# An antibody Fv against a Patescibacteria DUF2283 protein

The surface covered by this binder was a sheet of β-strands and the loops at its edges, with a hydrophobic patch surrounded by charged and polar side chains. It belongs to a DUF2283 domain-containing protein from the Patescibacteria group. All structures and binding outcomes described here were computer predictions, with nothing measured.

Target sequence: MGKQTFHLKYDPDTDILNVSFGRARKSVSVEQEPEVFVRIDTENQEIAGFTVLGFKNSFLTRKQELTFTP

Starting Fv: VH: QVQLQESGPGLVKPSETLSLTCTVSGGSSSVSLASWIRQPPGKGLEWIGYITAALKTFYNPSLKSRVTISVDTSKKQFSLKLSSVTAADTAVYYCARLLPTEYGYTPYIWGQGTMVTVSS VL: QSALTQPASVSGSPGQSITISCTGTSSDVGGYDYVSWYQQHPGKAPKFMIYDVDIRPSGVSNRFSGSKSGNTASLTISGLQAEDEADYYCSSSSGDYTIAFGGGTKLTVL

Predicted starting complex, target first:
């Protein structure tokens, strides 16, 4: 089991949560569910992170769940 | 797939308020980063402003004193009001959904646009 | 934020490569990787072609590529085709949450 660092950044002015796995990497954003974007590493197709729009005002209110397979 | 459609009067008299609505379809909770952009005939694109899910607005400084962007989440709509219009406000008006980046936003889904003419 | 600077027009022949420039400042194009490119045919809405300098959205041909050096971003179209004839706009956002577009470039395919 390897080490993995992830970073959470929340911007209250936009209500956007960004989560990044590991170091910064070039990625393509894909909207997997309404207002939920998965960022995919362009080199190896690994999940690099995700972005949630309306985190406080929509996502948390609806008690939504995100699942990723490592 | 998310789709955007502009609606509103095609003709507005000088000094009045231009009022447009963008209807969002194809999503269950789809009012998000919502922007208005305009394009005068034969000219380039001009960003007007956007509204976030936190209901915070960001406007082009050159238009800020005359612009209001708002959202009605129950109707899956967002709106533009531009007050005190002149002939210079004649343009095709687009609504757009923004793609979030780490520090900024860019239009990635566009409506087809609606022409608004300001004339007596 | 000021409009980004693009050449008014460029032209090329079918099969050639052409490049369209987009010049900003160290506060936008030079300082951040937020540059996007849009293709607009007459009477149509802009089409999203490139974002984050060089990332292609799904469904965009790999003939379109982006790059940046200093305060200038570039869109390169290889294997030029007649349907590439259109207006092209760059955009950038800045750290103050504002968005600017370039003035647009008309591409003619001869």
């Amino acid at each position: 089991m390897g080490k993995q660092t992830f970073h959470l950044k929340y911007d209250p002015d936009t209500d956007i949560l960004n989560v990044s796995f590991g170091r910064a990497r070039k990625s393509v954003s894909v909207e997997q569910e309404p207002e939920v974007f998965v960022r995919i590493d362009t080199e190896n197709q690994e999940i690099a992170g995700f972005t949630v729009l309306g985190f406080k005002n929509s996502f948390l209110t609806r008690k939504q769940e995100l699942t990723f397979t490592p | 797939q998310v789709q955007l459609q502009e609606s509103g009067p095609g003709l507005v008299k000088p000094s009045e308020t231009l009022s447009l609505t963008c209807t969002v379809s194809g999503g269950s909770s789809s009012v998000s980063l919502a922007s208005w952009i305009r394009q005068p005939p034969g000219k380039g694109l001009e960003w007007i402003g956007y509204i976030t899910a936190a209901l915070k607005t960001f406007y082009n400084p050159s238009l800020k004193s005359r612009v209001t962007i708002s959202v009605d989440t129950s109707k899956k709509q967002f709106s533009l009001k531009l007050s005190s219009v002149t002939a210079a406000d004649t343009a095709v008006y687009y609504c757009a959904r923004l793609l979030p980046t780490e520090y900024g936003y860019t239009p990635y889904i566009w409506g087809q646009g609606t022409m608004v003419t300001v004339s007596s | 934020q000021s409009a980004l600077t693009q050449p008014a027009s460029v032209s090329g022949s079918p099969g050639q490569s052409i490049t369209i420039s987009c010049t900003g400042t160290s506060s936008d194009v030079g300082g951040y990787d937020y540059v996007s490119w849009y293709q607009q045919h007459p009477g149509k809405a802009p089409k999203f072609m490139i974002y984050d300098v060089d990332i292609r959205p799904s469904g965009v041909s790999n003939r379109f590529s982006g790059s940046k050096s200093g305060n200038t971003a570039s869109l390169t179209i290889s294997g030029l085709q007649a349907e590439d004839e259109a207006d092209y706009y760059c955009s950038s956002s800045s750290g103050d949450y504002t968005i600017a577009f370039g003035g647009g470039t008309k591409l003619t395919v001869l």

Binder residues carry the prefix H: (heavy chain) or L: (light chain), and target residues have none. Numbering runs sequentially along each chain and follows no antibody scheme. Each variant was built on the best design so far and compared with it, beginning with the starting Fv.

## H:Ser32→Thr/H:Leu33→Arg/L:Tyr97→Leu

Due to these changes, the predicted interaction was severely undermined. Originally, H:Ser32 in CDR-H1 had rested on Leu53, H:Leu33 had grazed Ile16 and Leu53, and L:Tyr97 in CDR-L3 had hydrogen-bonded to Asp11. The variant could not be placed reliably on the target. Putting a charge beside hydrophobic residues and removing the tyrosine hydroxyl were both plausible costs, though neither was tested alone.

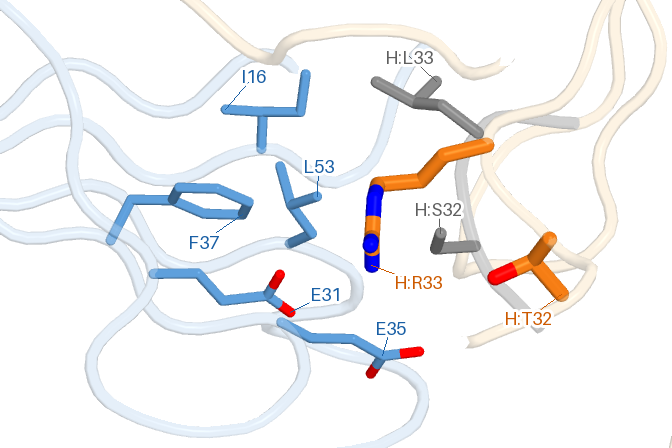
H:Leu33→Arg and H:Ser32→Thr near Ile16, Phe37 and Leu53, with old side chains in gray, new ones in orange and target residues in blue. These views use one predicted model apiece and draw its polar contacts as dashes; the description keeps to bonds found in a majority of the models.

## H:Ser30→Asp/H:Leu33→Pro/H:Tyr103→Phe

This variant looked like a worse binder in the prediction than the best design so far, and its position was uncertain. H:Ser30 had lightly touched Glu35, as H:Tyr103 in CDR-H3 had Lys9. Aspartate may have been repelled by Glu35, or proline may have distorted the backbone near Ile16 and Leu53.

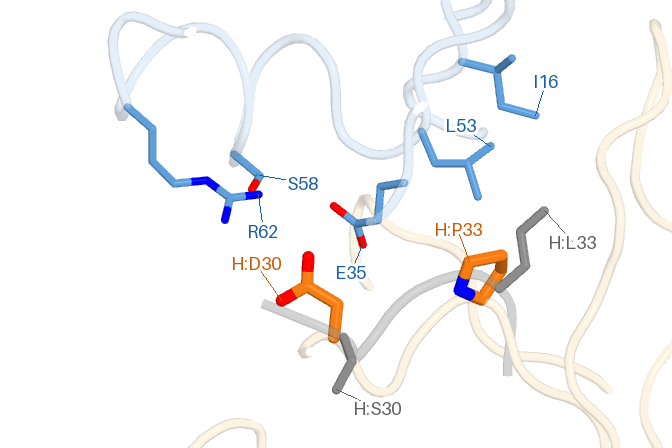
H:Ser30→Asp and H:Leu33→Pro with Ile16, Glu35 and Leu53.

## H:Ser29→Tyr/H:Ala53→Leu/H:Pro100→Tyr

Following these changes, the modelled complex was less stable. H:Ser29 had made no lasting contact, the backbone of H:Ala53 in CDR-H2 had hydrogen-bonded to Asn57, and H:Pro100 in CDR-H3 had nestled against Phe37, Thr51 and Leu53. No dependable binding mode emerged. All three replacements were larger, so crowding was a possible cause.

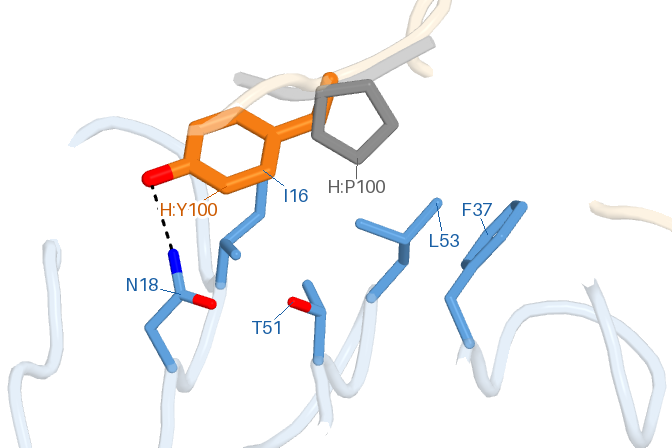
H:Pro100→Tyr with Phe37, Thr51 and Leu53.

## H:Val31→Leu

With this change, the computed interaction was essentially undisturbed. Neither valine nor leucine at this CDR-H1 position kept up a contact with the target, so the extra carbon apparently had little to act on. Valine was retained.

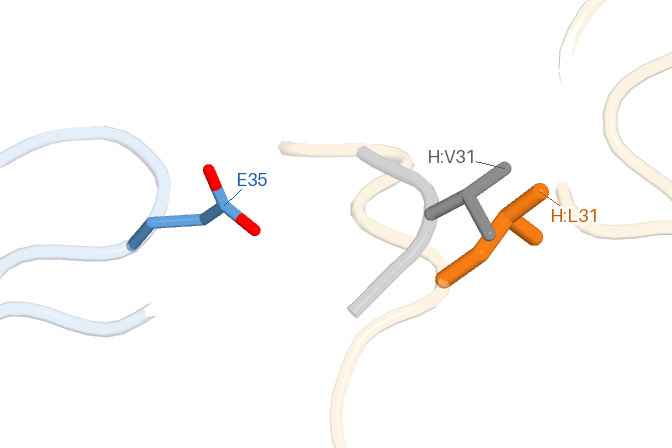
H:Val31→Leu with Glu35.

## H:Ala54→Lys

The H:Ala54→Lys variant was predicted to be a worse binder than the best design so far. The alanine, in CDR-H2, had skimmed Asn57 and the stretch from Pro12 to Asp15, while the lysine variant found no clear placement. Two nearby aspartates might seem to invite a positive charge, but there was probably too little room for a long side chain.

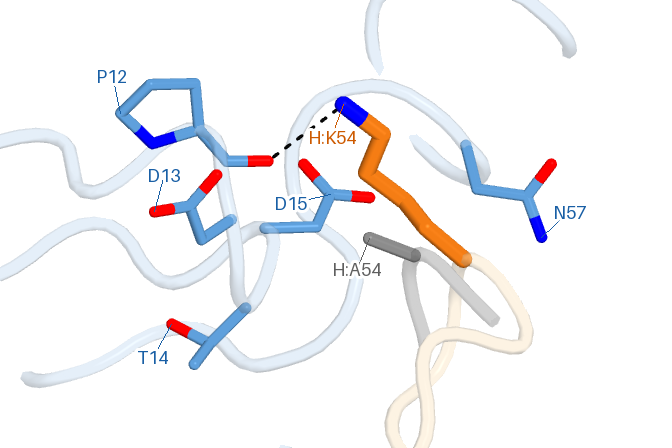
H:Ala54→Lys with Pro12, Asp13, Thr14, Asp15 and Asn57.

## H:Ala54→Arg/L:Tyr51→Lys/L:Tyr97→Glu

After these changes, the predicted complex was less stable, and its geometry was unresolved. Arginine brought another long side chain to the apparently cramped H:54 site. The framework residue L:Tyr51 had hydrogen-bonded to the backbone of Ser29, and glutamate at L:97 replaced the donor to Asp11 with a like charge. Any of the three could have contributed.

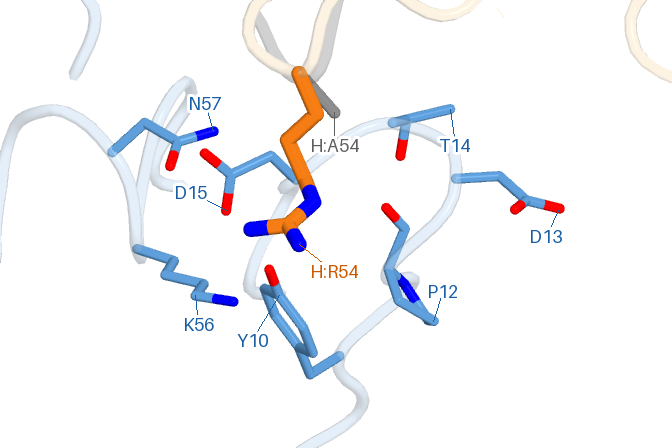
H:Ala54→Arg, overlaid on the earlier design's pose, with Asp13, Thr14, Asp15 and Asn57.

## H:Ser29→Arg/H:Arg97→Thr/H:Pro100→Asn

These changes badly undermined the modelled interaction, leaving no trustworthy pose. H:Ser29 had no steady partner to lose, but H:Arg97 in CDR-H3 had formed a salt bridge with Glu31, which threonine cannot do. Asparagine also put a polar amide where proline had covered Phe37 and Leu53. The loss may have come from either or both.

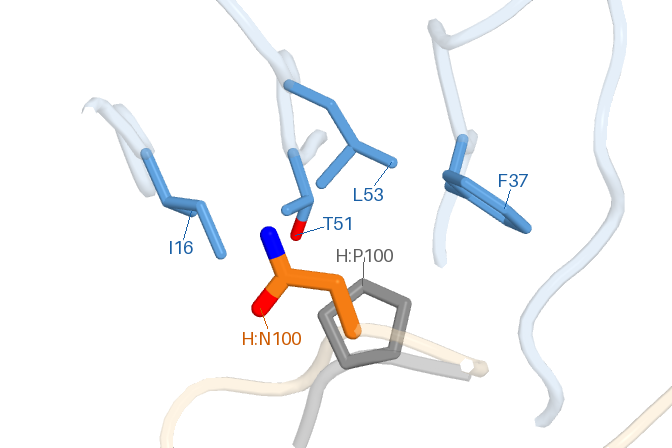
H:Pro100→Asn, overlaid on the earlier design's pose, with Phe37, Thr51 and Leu53.

## H:Ala53→Lys

In the prediction, this variant looked like a poorer binder than the best design so far and could not be docked with certainty. Alanine's hydrogen bond to Asn57 had used the backbone, which lysine shares. The likely problem was therefore a long, charged side chain where the backbone had to approach the target closely.

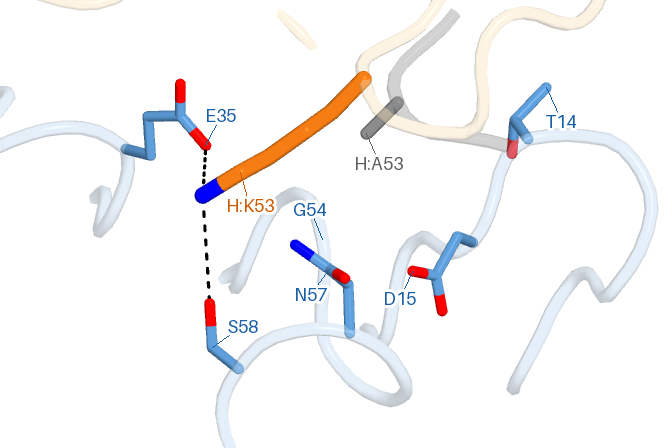
H:Ala53→Lys with Asp15, Glu35, Gly54 and Asn57.

## H:Ser32→Ala/H:Pro100→Phe/L:Asp54→Tyr

Following these changes, the computed complex was far less stable and had no well-defined arrangement. H:Ser32 and H:Pro100 had both lain against Leu53, and L:Asp54 in CDR-L2 had formed a salt bridge with Lys26. Tyrosine removed that charge pairing, and phenylalanine, although hydrophobic, may have been too large for the proline's place.

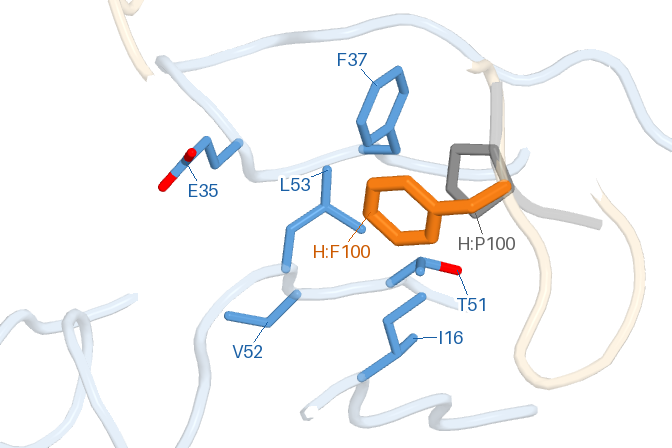
H:Pro100→Phe, overlaid on the earlier design's pose, with Phe37, Thr51 and Leu53.

## H:Ser29→Ala/H:Tyr103→Phe/L:Tyr51→Asn

Under these changes, the predicted interaction stayed about the same, and they were not kept. None of the new residues held a steady contact, so the L:Tyr51 hydrogen bond to Ser29 and the light touch of H:Tyr103 on Lys9 were gone. Both appeared dispensable. The result also suggested that H:Tyr103→Phe had not driven the earlier loss alongside H:Ser30→Asp/H:Leu33→Pro.

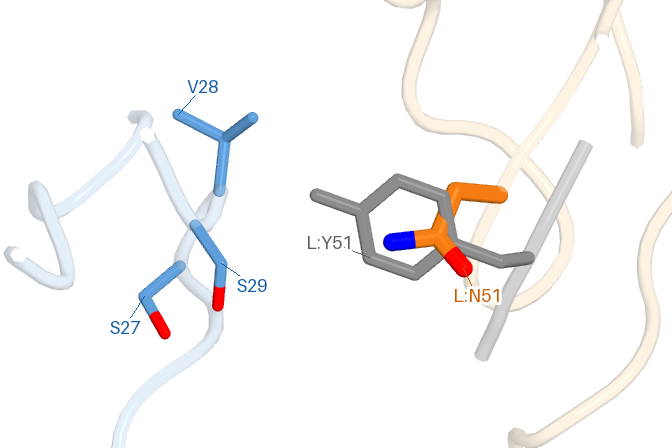
L:Tyr51→Asn with Ser27, Val28 and Ser29.

## H:Ser32→Leu/H:Ala53→Asn/L:Asp54→Glu

This variant looked like a better binder in the prediction and became the best design so far. H:Asn53 kept the backbone bond to Asn57 and added contact with Gly54. L:Glu54 preserved the salt bridge to Lys26 and, being one carbon longer, also lay against that lysine. H:Leu32 lost the serine's contact with Leu53.

Elsewhere, H:Ala54 settled onto Thr14, while H:Tyr108 let go of Glu31 and Phe37. The gain could not be assigned to any one change, and all three were carried forward.

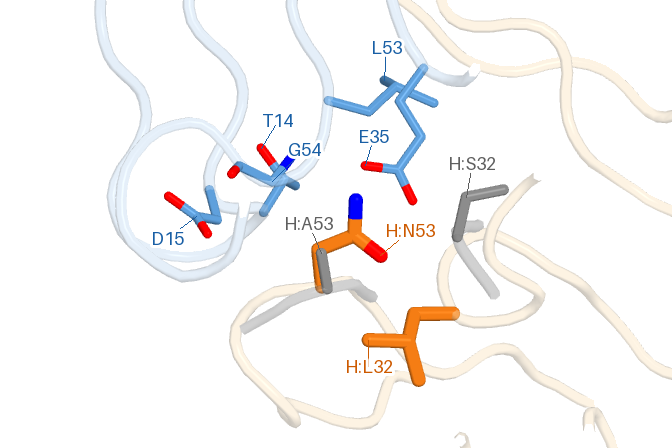
H:Ala53→Asn and H:Ser32→Leu with Glu35, Leu53 and Gly54.

## H:Tyr105→Lys

Following this CDR-H3 change, the modelled complex was much more stable, and the variant became the best design so far. Tyrosine had hydrogen-bonded to Thr14 and leaned on both Thr14 and Ile16. Lysine kept only nonbonding contact with Thr14, while H:Leu33 gained a hold on Ile16.

These contacts did not readily explain so large a gain. Removing the ring may have let H:Leu33 move in, and a positive charge may have suited the region around Asp11, although no salt bridge appeared.

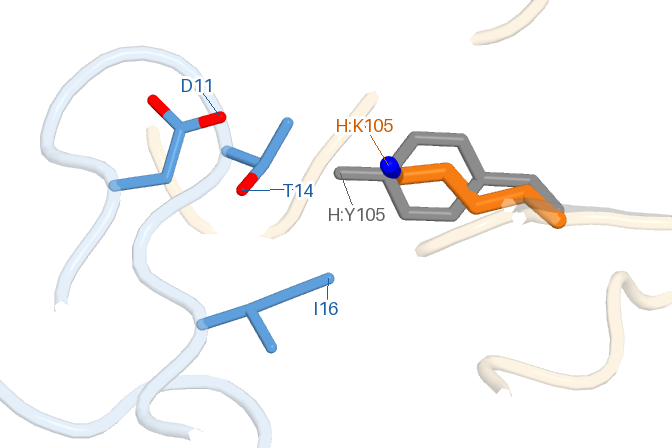
H:Tyr105→Lys with Asp11, Thr14 and Ile16.

## L:Ile55→Tyr

Due to this CDR-L2 change, the predicted interaction was strongly undermined. Isoleucine had fitted against Lys26, Ser27 and Val28, whereas tyrosine gave up Ser27 and reached Thr42. L:Glu54 no longer lay along Lys26, H:Leu33 left Ile16, and H:Asn53 lost a hydrogen bond it had been making to Glu35. Losses in both chains suggested that the larger ring had nudged the whole Fv out of its fit.

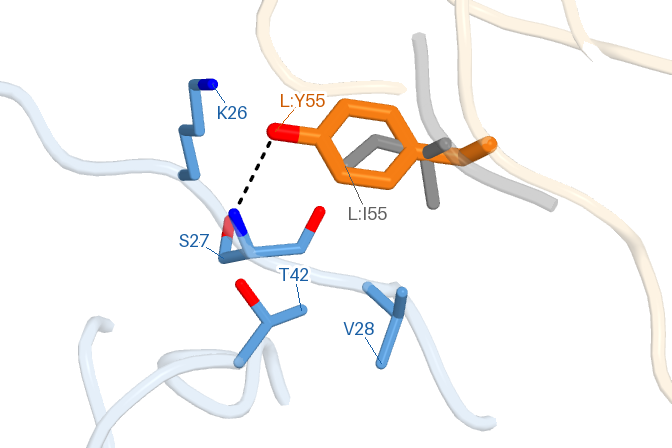
L:Ile55→Tyr with Lys26, Ser27, Val28 and Thr42.

## H:Asn53→Asp/H:Phe58→Val/L:Tyr51→His

This variant was predicted to bind far worse than the best design so far, with no convincing placement. H:Asn53 had touched Leu53 and Gly54 and hydrogen-bonded to Glu35 and Asn57. H:Phe58 in CDR-H2 had only brushed Asp13, and the L:Tyr51 bond to Ser29 had already seemed dispensable. Aspartate facing Glu35 was thus the leading suspect, though it was not tested alone.

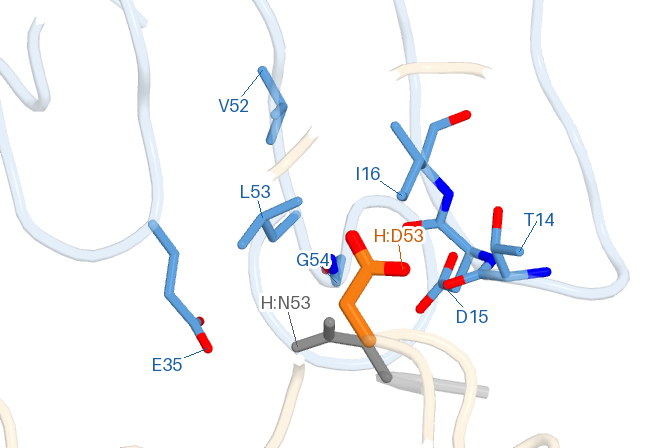
H:Asn53→Asp, overlaid on the earlier design's pose, with Asp15, Glu35, Leu53 and Gly54.

## H:Leu33→Tyr/H:Thr52→Lys/L:Asp33→Ala

After these changes, the computed complex was far less stable. The Fv sat differently, with H:Tyr33 against Thr14 and Ile16 where leucine had bridged Ile16 and Leu53. In CDR-H2, H:Lys52 touched Asp13 and Thr14 and formed a salt bridge with Asp11, but lacked threonine's hydrogen bond to the Asp13 backbone. L:33 in CDR-L1 made no lasting contact in either form. The new salt bridge apparently could not offset the disturbed fit.

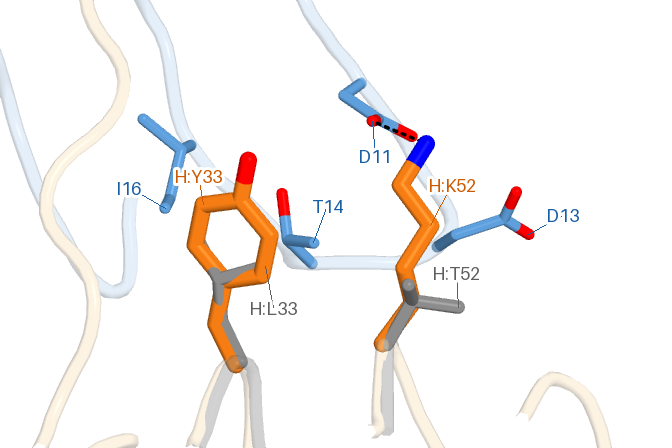
H:Thr52→Lys and H:Leu33→Tyr, with the old binder overlaid on the new pose, beside Asp11, Asp13, Thr14 and Ile16.

## H:Asn53→Ala

This reversion left the modelled interaction about as it was, and asparagine was retained. Alanine kept the backbone bond to Asn57 and touched Asp15, but gave up Glu35, Leu53 and Gly54. H:Leu32 moved onto Glu35 and Leu53, perhaps compensating, while H:Leu33 lost Ile16 and H:Ala54 lost Thr14. The asparagine side chain therefore seemed optional in this background.

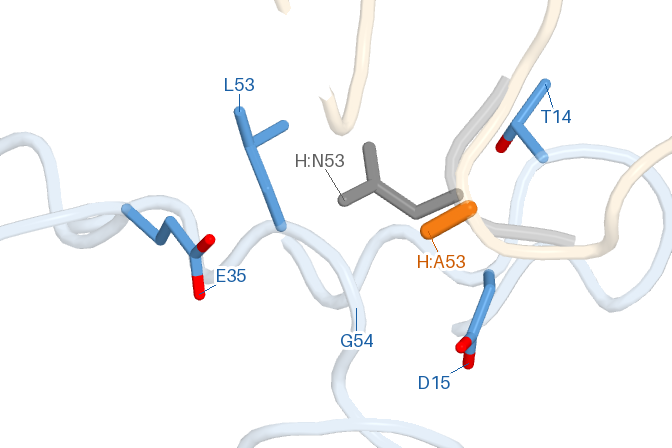
H:Asn53→Ala with Asp15, Glu35, Leu53 and Gly54.

## H:Tyr103→Asp

The H:Tyr103→Asp variant looked like a better binder in the prediction than the best design so far, and replaced it. By this stage the tyrosine had only grazed Ala24, whereas aspartate formed a salt bridge with Lys9. Since phenylalanine here had been part of a neutral variant, the benefit probably came from the negative charge.

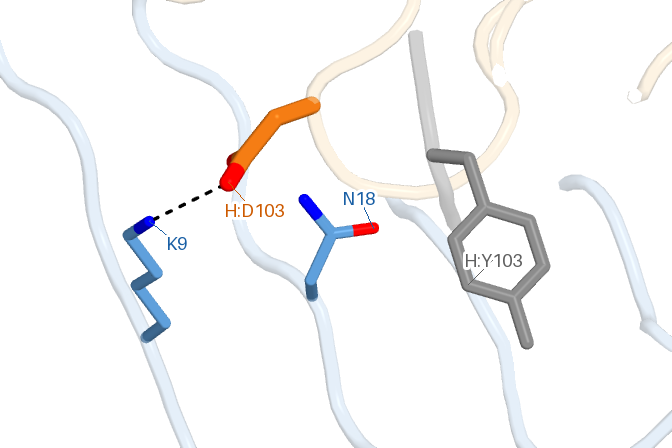
H:Tyr103→Asp, with the old binder overlaid on the new pose, beside Lys9 and Asn18.

## The resulting design

The best design overall carried H:Ser32→Leu/H:Ala53→Asn/H:Tyr103→Asp/H:Tyr105→Lys/L:Asp54→Glu. It was predicted to bind far better than the starting Fv, and its interface was modelled with confidence. H:Glu102, initially paired with Lys9, now formed a salt bridge with Arg39 and hydrogen bonds to Asn18 and Ser20.

Final Fv: VH: QVQLQESGPGLVKPSETLSLTCTVSGGSSSVLLASWIRQPPGKGLEWIGYITNALKTFYNPSLKSRVTISVDTSKKQFSLKLSSVTAADTAVYYCARLLPTEDGKTPYIWGQGTMVTVSS VL: QSALTQPASVSGSPGQSITISCTGTSSDVGGYDYVSWYQQHPGKAPKFMIYDVEIRPSGVSNRFSGSKSGNTASLTISGLQAEDEADYYCSSSSGDYTIAFGGGTKLTVL

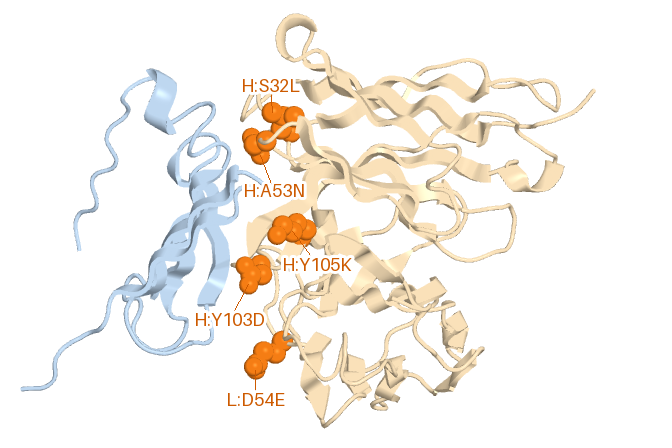
The whole final complex, with the target in pale blue, the binder in pale orange and side chains that differ from the start as orange spheres.

## What the predictions favored

The target's hydrophobic patch of Ile16, Phe37 and Leu53 was best covered by moderate-sized nonpolar side chains: H:Leu33, H:Leu99 and H:Pro100. Every variant replacing H:Leu33 or H:Pro100 fared worse, though always with other changes present. L:Ile55 played a similar role at Val28, where tyrosine alone was very costly.

Around the patch, the predictions favored complementary charges: acids at H:103 for Lys9, H:102 for Arg39 and L:54 for Lys26, and bases at H:97 for Glu31 and H:56 for Asp13. Near the acidic Asp11–Asp15 stretch, they preferred lysine to tyrosine at H:105 and retained the hydrogen-bond donors H:Thr52 and L:Tyr97.

CDR-H2 appeared to need short, uncharged residues, with alanine or asparagine at H:53 and alanine at H:54. The predictions argued against long basic side chains at those two positions and, less directly, against acids facing Glu35 or Asp11 and aromatic rings in place of the compact residues covering the hydrophobic patch.